# Replacements in a nanobody against 3-methyl-2-oxobutanoate hydroxymethyltransferase

The target is 3-methyl-2-oxobutanoate hydroxymethyltransferase from Flavobacterium, possibly a single domain of it.

Target sequence: MKKLFFVFFLVTNVIRAQEIEPKNVIENFFNGFHKKDTLALRATTHKDIVMQSVAKTKEGNKVTTESFSNFLKSIKSLPENLVFEERILDYKVQSDGLLAHVWTPYEFYVNGNLSHKGTNSFTLVKEKEQWVIIHIIDTRMR

Starting nanobody, numbered sequentially: EVQLVESGGGLVQAGGSLRLSCVASGIYSNDSLMAWYRQPPGNERDWVATIAYMFSVEADSVKGRFTVSRDNAKNTLYLQMNSLEPEDTATYYCWDYFTGIWGQGTLVTVSS

Here is the predicted structure of the unmutated complex.
Amino acid sequence: MKKLFFVFFLVTNVIRAQEIEPKNVIENFFNGFHKKDTLALRATTHKDIVMQSVAKTKEGNKVTTESFSNFLKSIKSLPENLVFEERILDYKVQSDGLLAHVWTPYEFYVNGNLSHKGTNSFTLVKEKEQWVIIHIIDTRMR
Amino acid sequence: EVQLVESGGGLVQAGGSLRLSCVASGIYSNDSLMAWYRQPPGNERDWVATIAYMFSVEADSVKGRFTVSRDNAKNTLYLQMNSLEPEDTATYYCWDYFTGIWGQGTLVTVSS
């Protein structure tokens, strides 16, 4: 009986809902990205999200802007056996309670092979008591 | 400048073959994730094939008929299309994940 009550108490503490902090929103974004789950991706983002990238090429840096809806369509169309992983090396978070920034150095893998690396810059705002991503820009370099 | 330029489209009889090319300026890596998409008239853009590193896969609707490949020495992505059917009629686009760039497309028309 004492052992049973002890186990039950620990399980109930683990199940308690977590507040959604800026870092957790980014983790949910990457989980959705890796699963190709467009509903999960959309749930982490502001309706007016801006998505950009900077690719370092031999001919100079290439900046692109992509609509988030086009990004989602592209992800949803990819085959199940194409496995990609954005491996996050660190999370650096700053926040004033209304605005947050998350800086994430990363490595990007495709089917277990390193494709490129870089850094993500996430800007989040608090809207209706929920942190949501409003701007993403990443660097891509080989 | 970094750009993608498709070519090789045109009019072909059903059962025929075409080879599409996508020349990638400023992209010089074997491990680039690149894809072919197509947009049939009046329809949404559909995925056709992906190549990444030593991996390639074609959509089920074209498997066995279409083959994606690339020649890294020429910075060129290919789509070999065999046994073409009228439903293959579309504008074909190549896409590069690393830069986020789409090509302007090449029209393929398959007549019965």
């Amino acid at each position: 009986m004492k052992k049973l009550f002890f186990v039950f108490f620990l399980v109930t503490n683990v199940i308690r809902a977590q507040e959604i902090e800026p870092k957790n929103v980014i983790e949910n974004f990457f989980n959705g990205f890796h699963k190709k789950d467009t509903l999960a991706l959309r749930a982490t983002t502001h309706k007016d999200i801006v998505m950009q990238s900077v690719a370092k090429t031999k001919e100079g840096n290439k900046v692109t802007t992509e609509s988030f809806s086009n990004f989602l369509k592209s992800i949803k169309s990819l085959p199940e056996n194409l496995v990609f992983e954005e491996r996050i090396l660190d999370y650096k978070v700053q926040s004033d309670g209304l605005l947050a920034h998350v800086w994430t150095p990363y490595e990007f893998y495709v089917n277990g092979n390193l494709s490129h690396k870089g850094t993500n810059s996430f800007t989040l705002v608090k809207e209706k008591e929920q942190w949501v991503i409003i701007h993403i820009i990443d660097t891509r370099m080989r | 400048e970094v750009q993608l330029v498709e070519s090789g489209g045109g009019l072909v009889q059903a059962g025929g073959s075409l080879r599409l090319s996508c020349v990638a300026s400023g992209i010089y890596s074997n491990d680039s994730l690149m894809a072919w998409y197509r947009q049939p008239p009046g329809n949404e853009r559909d995925w056709v094939a992906t190549i990444a590193y030593m991996f390639s896969v074609e959509a089920d609707s074209v498997k066995g008929r279409f083959t994606v490949s690339r020649d890294n020495a020429k910075n060129t992505l290919y789509l070999q299309m065999n046994s073409l059917e009228p439903e293959d009629t579309a504008t074909y686009y190549c896409w590069d994940y690393f830069t986020g760039i789409w090509g302007q497309g090449t029209l393929v028309t398959v007549s019965s």

All structures and binding effects here are computed predictions, not measurements.

## Trial 1: Y53V, T99D

With Y53V in CDR2 and T99D in CDR3, predicted binding is weaker. One replacement removes an aromatic ring and the other adds a negative charge. Neither version has a reliable pose, so contacts offer no explanation.

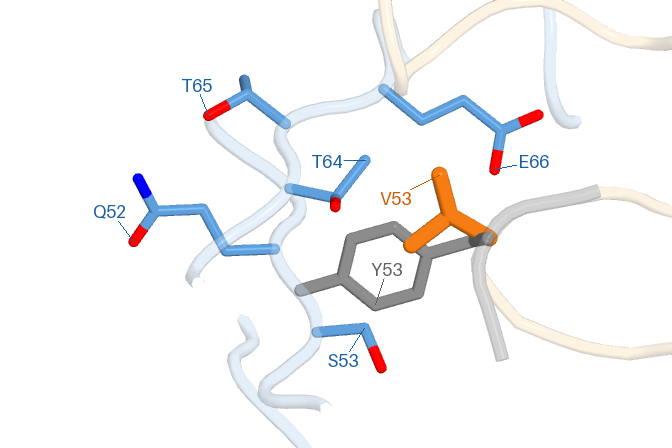
Y53V near target Gln52, Ser53 and Thr64, with the old binder overlaid on the new pose (old side chain gray, new orange, target residues blue). These views use one predicted model apiece and draw its polar contacts as dashes; the description keeps to bonds found in a majority of the models.

## Trial 2: G26Q, F98Y, I101A

G26Q in CDR1, with F98Y and I101A in CDR3, leaves predicted binding about level. A pose does emerge: binder Tyr98 lies against target Ala55, His116 and Arg140 to Arg142, and hydrogen-bonds to the target backbone. Binder Gln26 bonds to the backbone of target Lys58, while Ala101 only grazes target Lys62. The starting nanobody remains the parent sequence.

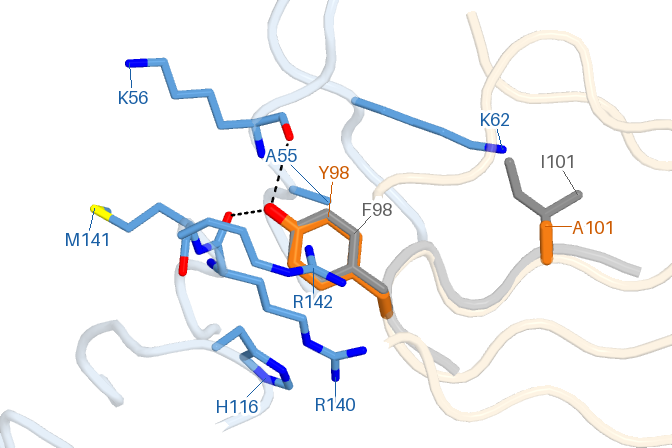
F98Y and I101A with target Ala55, Lys62, His116 and Arg140 to Arg142.

## Trial 3: L33M, I101E

Combining L33M in CDR1 with I101E is predicted to impair binding. The first stays hydrophobic and the second introduces a charge, but there is no dependable pose from which to judge either.

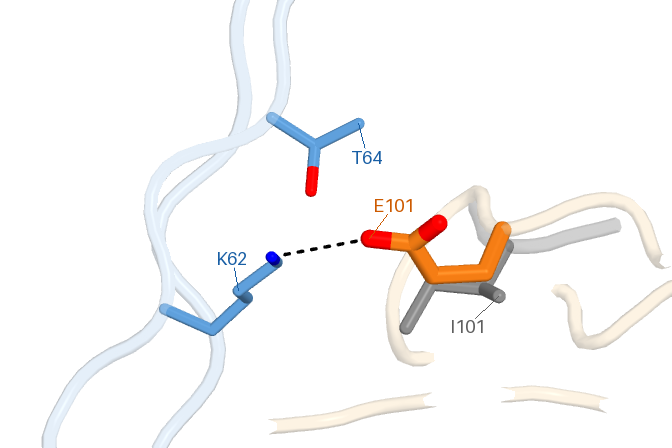
I101E beside target Lys62 and Thr64.

## Trial 4: L33K, G100F

L33K with G100F in CDR3 comes out behind in the prediction. A charge replaces a hydrophobic side chain and a bulky ring replaces a flexible glycine. The pose is still uncertain, leaving the cause open.

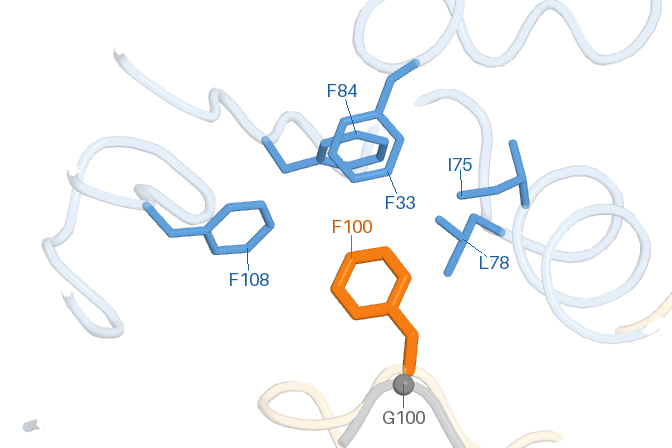
G100F near target Phe33, Leu78, Phe84 and Phe108, with the old binder overlaid on the new pose.

## Trial 5: Y28F, S29I, Y97L

Y28F and S29I in CDR1, with Y97L in CDR3, are predicted to improve binding. The nanobody now has a defined pose. Its Leu97 rests against target Phe108 and His116, rings that suit a nonpolar partner, and its backbone hydrogen-bonds to target Arg140. Binder Phe28 meets target Lys58, while Ile29 makes no lasting contact. The credit cannot be divided, and all three enter the parent sequence.

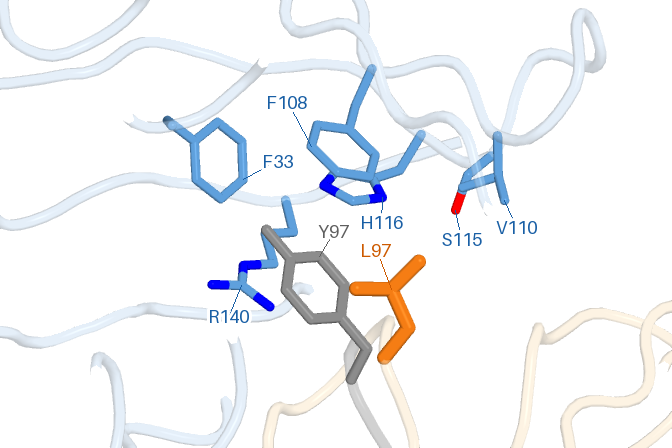
Y97L with target Phe108, His116 and Arg140.

## Trial 6: A52F, M54E

Predicted binding is much stronger with A52F and M54E, both in CDR2. Binder Ala52 had no steady partner, whereas Phe52 spreads over target Val110, Asn113 and Ser115. Binder Glu54 gives up the methionine's contact with target Asn113, which binder Tyr53 now touches.

Elsewhere, binder Leu33 reaches target Phe84 and binder Asp31 forms a salt bridge with target Arg142, while binder Trp47 and Phe55 lose contact with target Leu78 and Asn111, respectively. Surface burial by the new ring is a plausible explanation, though untested alone. Both replacements are carried forward.

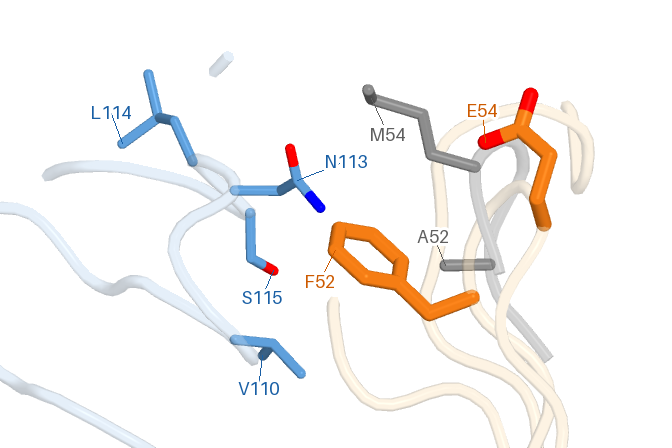
A52F and M54E beside target Val110, Asn113, Leu114 and Ser115.

## Trial 7: L97N, F98S

L97N and F98S are expected to hurt binding badly. Binder Asn97 keeps the backbone bond to target Arg140 but leaves Phe108 and His116. Binder Phe98 covered target Ala55, Lys56, His116 and Arg140 to Arg142; serine reaches only His116 and Arg142, and the pose shifts. Its new hydrogen bond to Arg142 is probably poor compensation for so much lost packing.

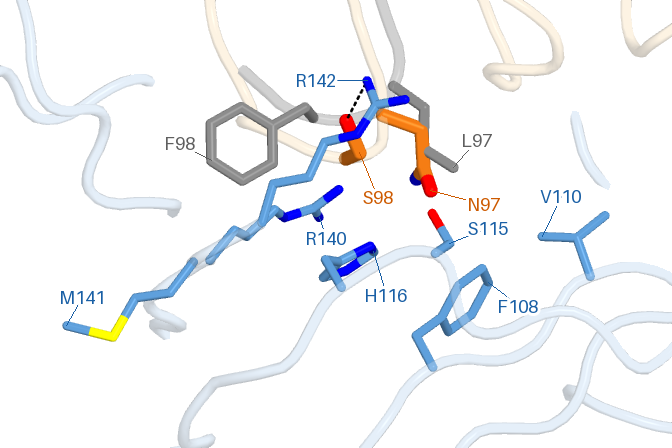
L97N and F98S with target Phe108, His116 and Arg140 to Arg142.

## Trial 8: D31G, L33G

The CDR1 pair D31G and L33G falls behind the parent sequence in the prediction. Binder position 31 loses its salt bridge and backbone bond to target Arg142, and position 33 no longer reaches the hydrophobic target residues Phe84 and Val110. Either loss could matter, as could the flexibility that glycines add.

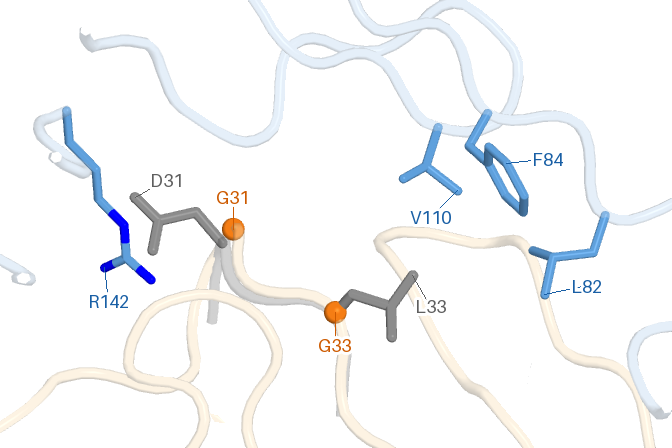
D31G and L33G with target Leu82, Phe84, Val110 and Arg142.

## Trial 9: T50A, L97I

T50A in CDR2 together with L97I weakens predicted binding. Binder Ala50 scarcely reaches target Leu82, on which threonine rested. Binder Ile97 keeps target Phe108 and the Arg140 backbone bond but misses His116. Isoleucine branches closer to the backbone than leucine, so shape may matter here as well as hydrophobicity.

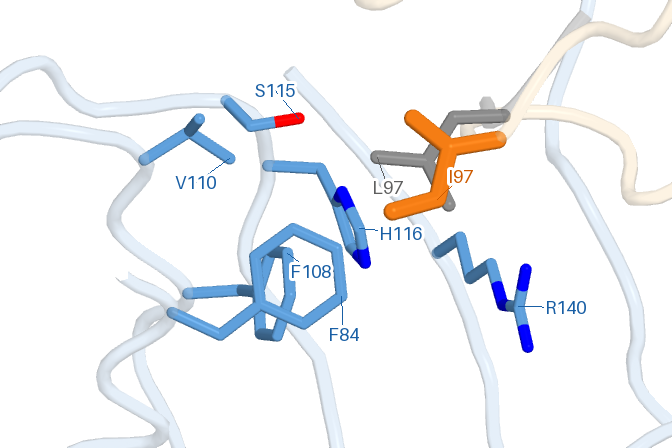
L97I with target Phe108, His116 and Arg140.

## Trial 10: F52M, F98W

With F52M and F98W, predicted binding is far weaker. Binder Met52 retains target Asn113 and Ser115 but loses Val110. Binder Trp98 hydrogen-bonds to the backbone of target Lys56, yet gives up His116. Binder Asp31 and Leu33 also lose target Arg142 and Phe84, respectively. A flexible chain and a larger ring may each fit less well than phenylalanine.

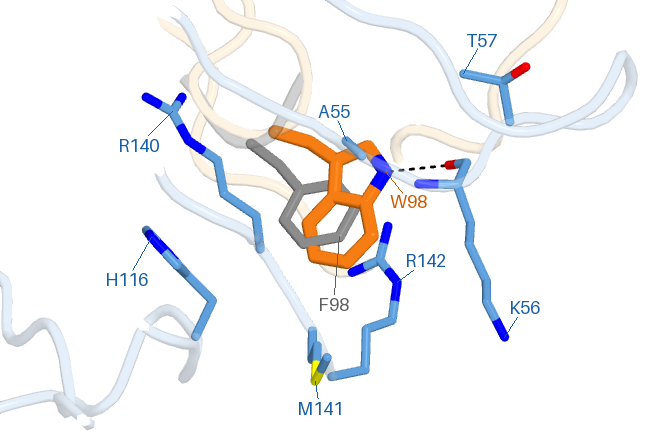
F98W among target Ala55, Lys56, His116 and Arg140 to Arg142.

## Trial 11: F52L, L97D

F52L with L97D is predicted to impair binding severely. Binder Leu52 holds only target Val110, losing Asn113 and Ser115. Binder Asp97, like asparagine earlier, keeps the backbone bond to target Arg140 without covering Phe108 or His116. A carboxylate is likely a poor partner for this aromatic patch, though the smaller footprint at binder position 52 may contribute too.

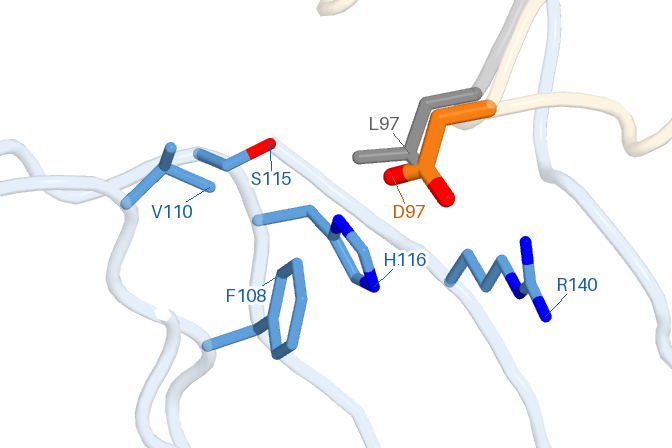
L97D near target Phe108, His116 and Arg140.

## Trial 12: S32N, T50N

S32N in CDR1 and T50N come out far behind in the prediction. Binder Asn32 hydrogen-bonds to target Arg142, which serine only brushed, but binder Asp31 loses both its salt bridge and its backbone bond to that arginine. Binder Asn50 still touches target Leu82, although an amide suits leucine less well than threonine's methyl group does. These changes do not clearly explain so large a drop.

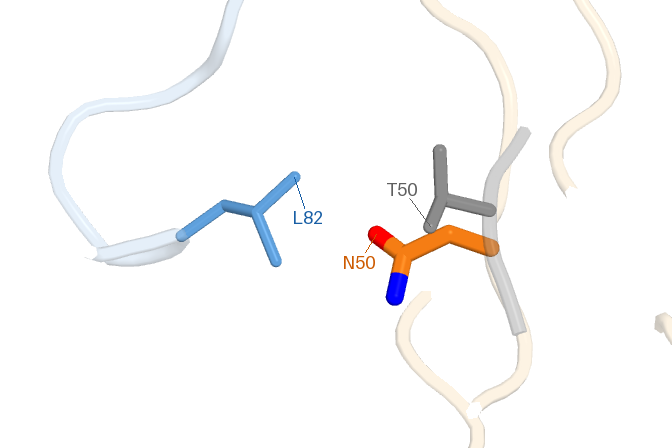
T50N beside target Leu82.

## Trial 13: G26K, F98Q, T99Q

Predicted binding weakens sharply with G26K, F98Q and T99Q. The nanobody no longer has a reliable pose. In the parent sequence, Gly26 skims target Thr57 and Glu59, Phe98 makes its broad contact, and Thr99 touches target Ala55 and bonds through its backbone to target Thr64. Removing the ring is a likely contributor, but the replacements cannot be separated.

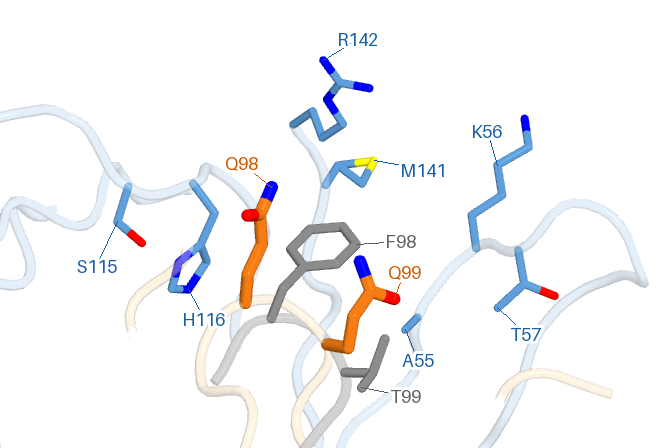
F98Q and T99Q near target Ala55, His116, Met141 and Arg142.

## Trial 14: V57Y, L97Y

V57Y in CDR2 with L97Y is expected to hurt binding. Binder Tyr57 trades valine's contact with target Pro79 for packing against Leu82 and a hydrogen bond to Asn111. Binder Tyr97 keeps all of leucine's partners, but binder Asp31 loses its bonds to target Arg142 and binder Phe98 leaves target Lys56. The extra bulk may displace neighbouring contacts.

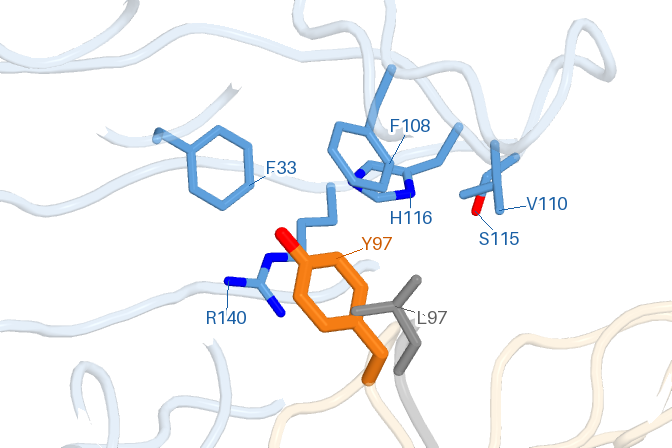
L97Y with target Phe108, His116 and Arg140.

## Trial 15: Y53T, T99N

Y53T and T99N make predicted binding much weaker. Binder Thr53 does not reach target Asn113 as tyrosine did. Binder Asn99 keeps the backbone bond to target Thr64 but loses Ala55, perhaps for want of threonine's methyl group. The pose shifts, bringing binder Tyr37 and Trp95 to target Ser74 and breaking the salt bridge between binder Glu44 and target Lys73.

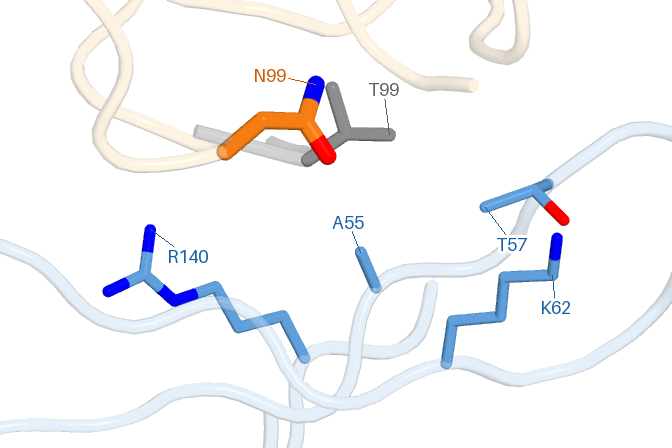
T99N near target Ala55, Thr57, Lys62 and Arg140.

## Trial 16: T50N, F52Y

T50N paired with F52Y trails the parent sequence in the prediction. This time binder Asn50 only grazes target Pro79 and Leu82. Binder Tyr52 keeps target Val110 and Asn113 but loses Ser115, and its hydroxyl gains no hydrogen bond to the target. Looser packing at either position could be responsible.

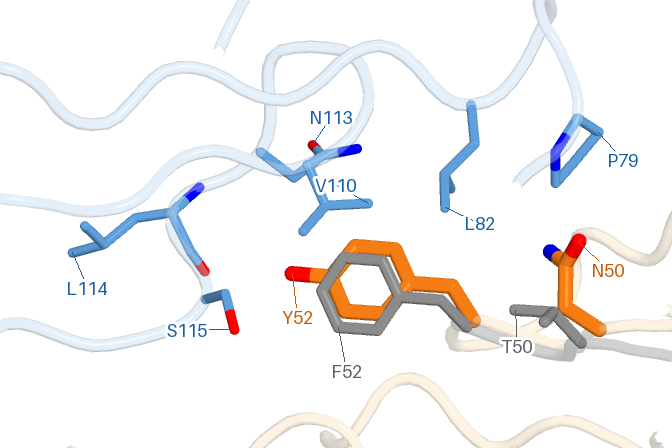
T50N and F52Y with target Pro79, Leu82, Val110, Asn113 and Ser115.

## Trial 17: F28T, Y53R

With F28T and Y53R, predicted binding is stronger. Binder Phe28 had only marginal contact with target Lys58 and Arg142, and threonine has no steady partner. Binder Arg53 exchanges tyrosine's packing on target Asn113 for a hydrogen bond to the backbone of Leu114. Arginine's reach and donor groups suit an exposed strand carbonyl, which may explain the gain, although F28T could contribute.

The gain comes despite losing binder Asp31's salt bridge to target Arg142 and binder Phe98's contact with target Lys56. Both replacements are kept.

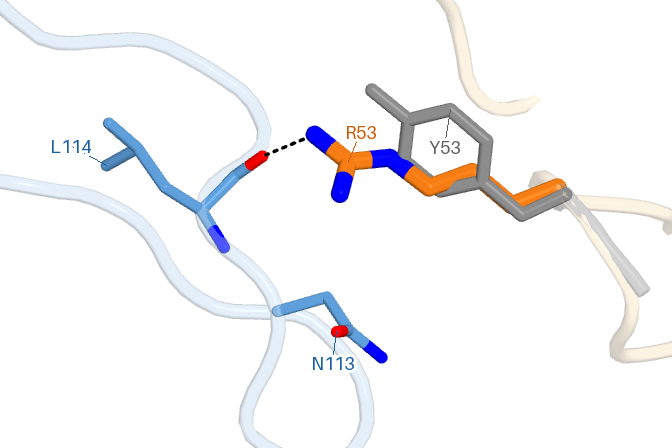
Y53R with target Asn113 and Leu114.

## The resulting nanobody

The best design carries Y28T, S29I, A52F, Y53R, M54E and Y97L. It has a confidently modelled interface and comes out far ahead of the start in the prediction.

Final sequence: EVQLVESGGGLVQAGGSLRLSCVASGITINDSLMAWYRQPPGNERDWVATIFREFSVEADSVKGRFTVSRDNAKNTLYLQMNSLEPEDTATYYCWDLFTGIWGQGTLVTVSS

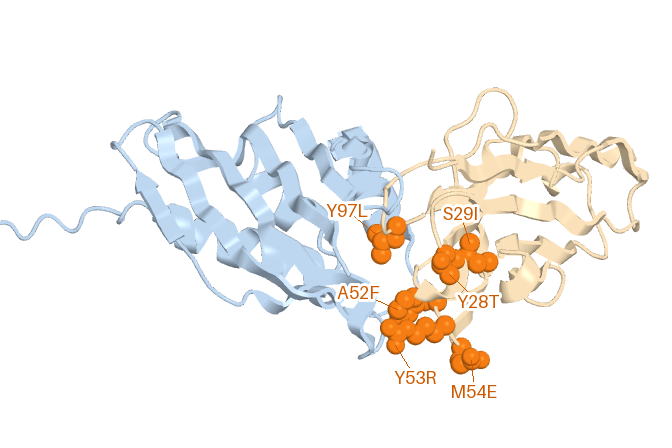
The final complex, with the target pale blue, the binder pale orange and side chains that differ from the start as orange spheres.

## What this target wants

The predictions favor close-fitting nonpolar side chains on the target's strands, though every trial combines replacements, so individual preferences are inferred. In CDR3, they favor Leu97 against target Phe108 and His116, Phe98 across target Ala55, His116 and Arg140 to Arg142, and Thr99 beside target Ala55. Tyrosine at binder position 98 may be tolerated, but appears only in an early background.

In CDR2, they favor Phe52 spanning target Val110, Asn113 and Ser115, a long hydrogen-bond donor such as Arg53 reaching the target Leu114 backbone, Thr50 on target Leu82 and Val57 on target Pro79. Binder Leu33 covers target Phe84 and Val110, and framework Glu44 pairs with target Lys73. The salt bridge to target Arg142 appears dispensable.

The predictions disfavor designs with small or polar side chains in place of the binder's hydrophobic residues at 33, 97 and 98, or with short ones at 53. Even similar residues, such as Ile97, Trp98 and Tyr52, appear only in designs that fall behind, and an added hydrogen bond does not seem to make up for lost packing.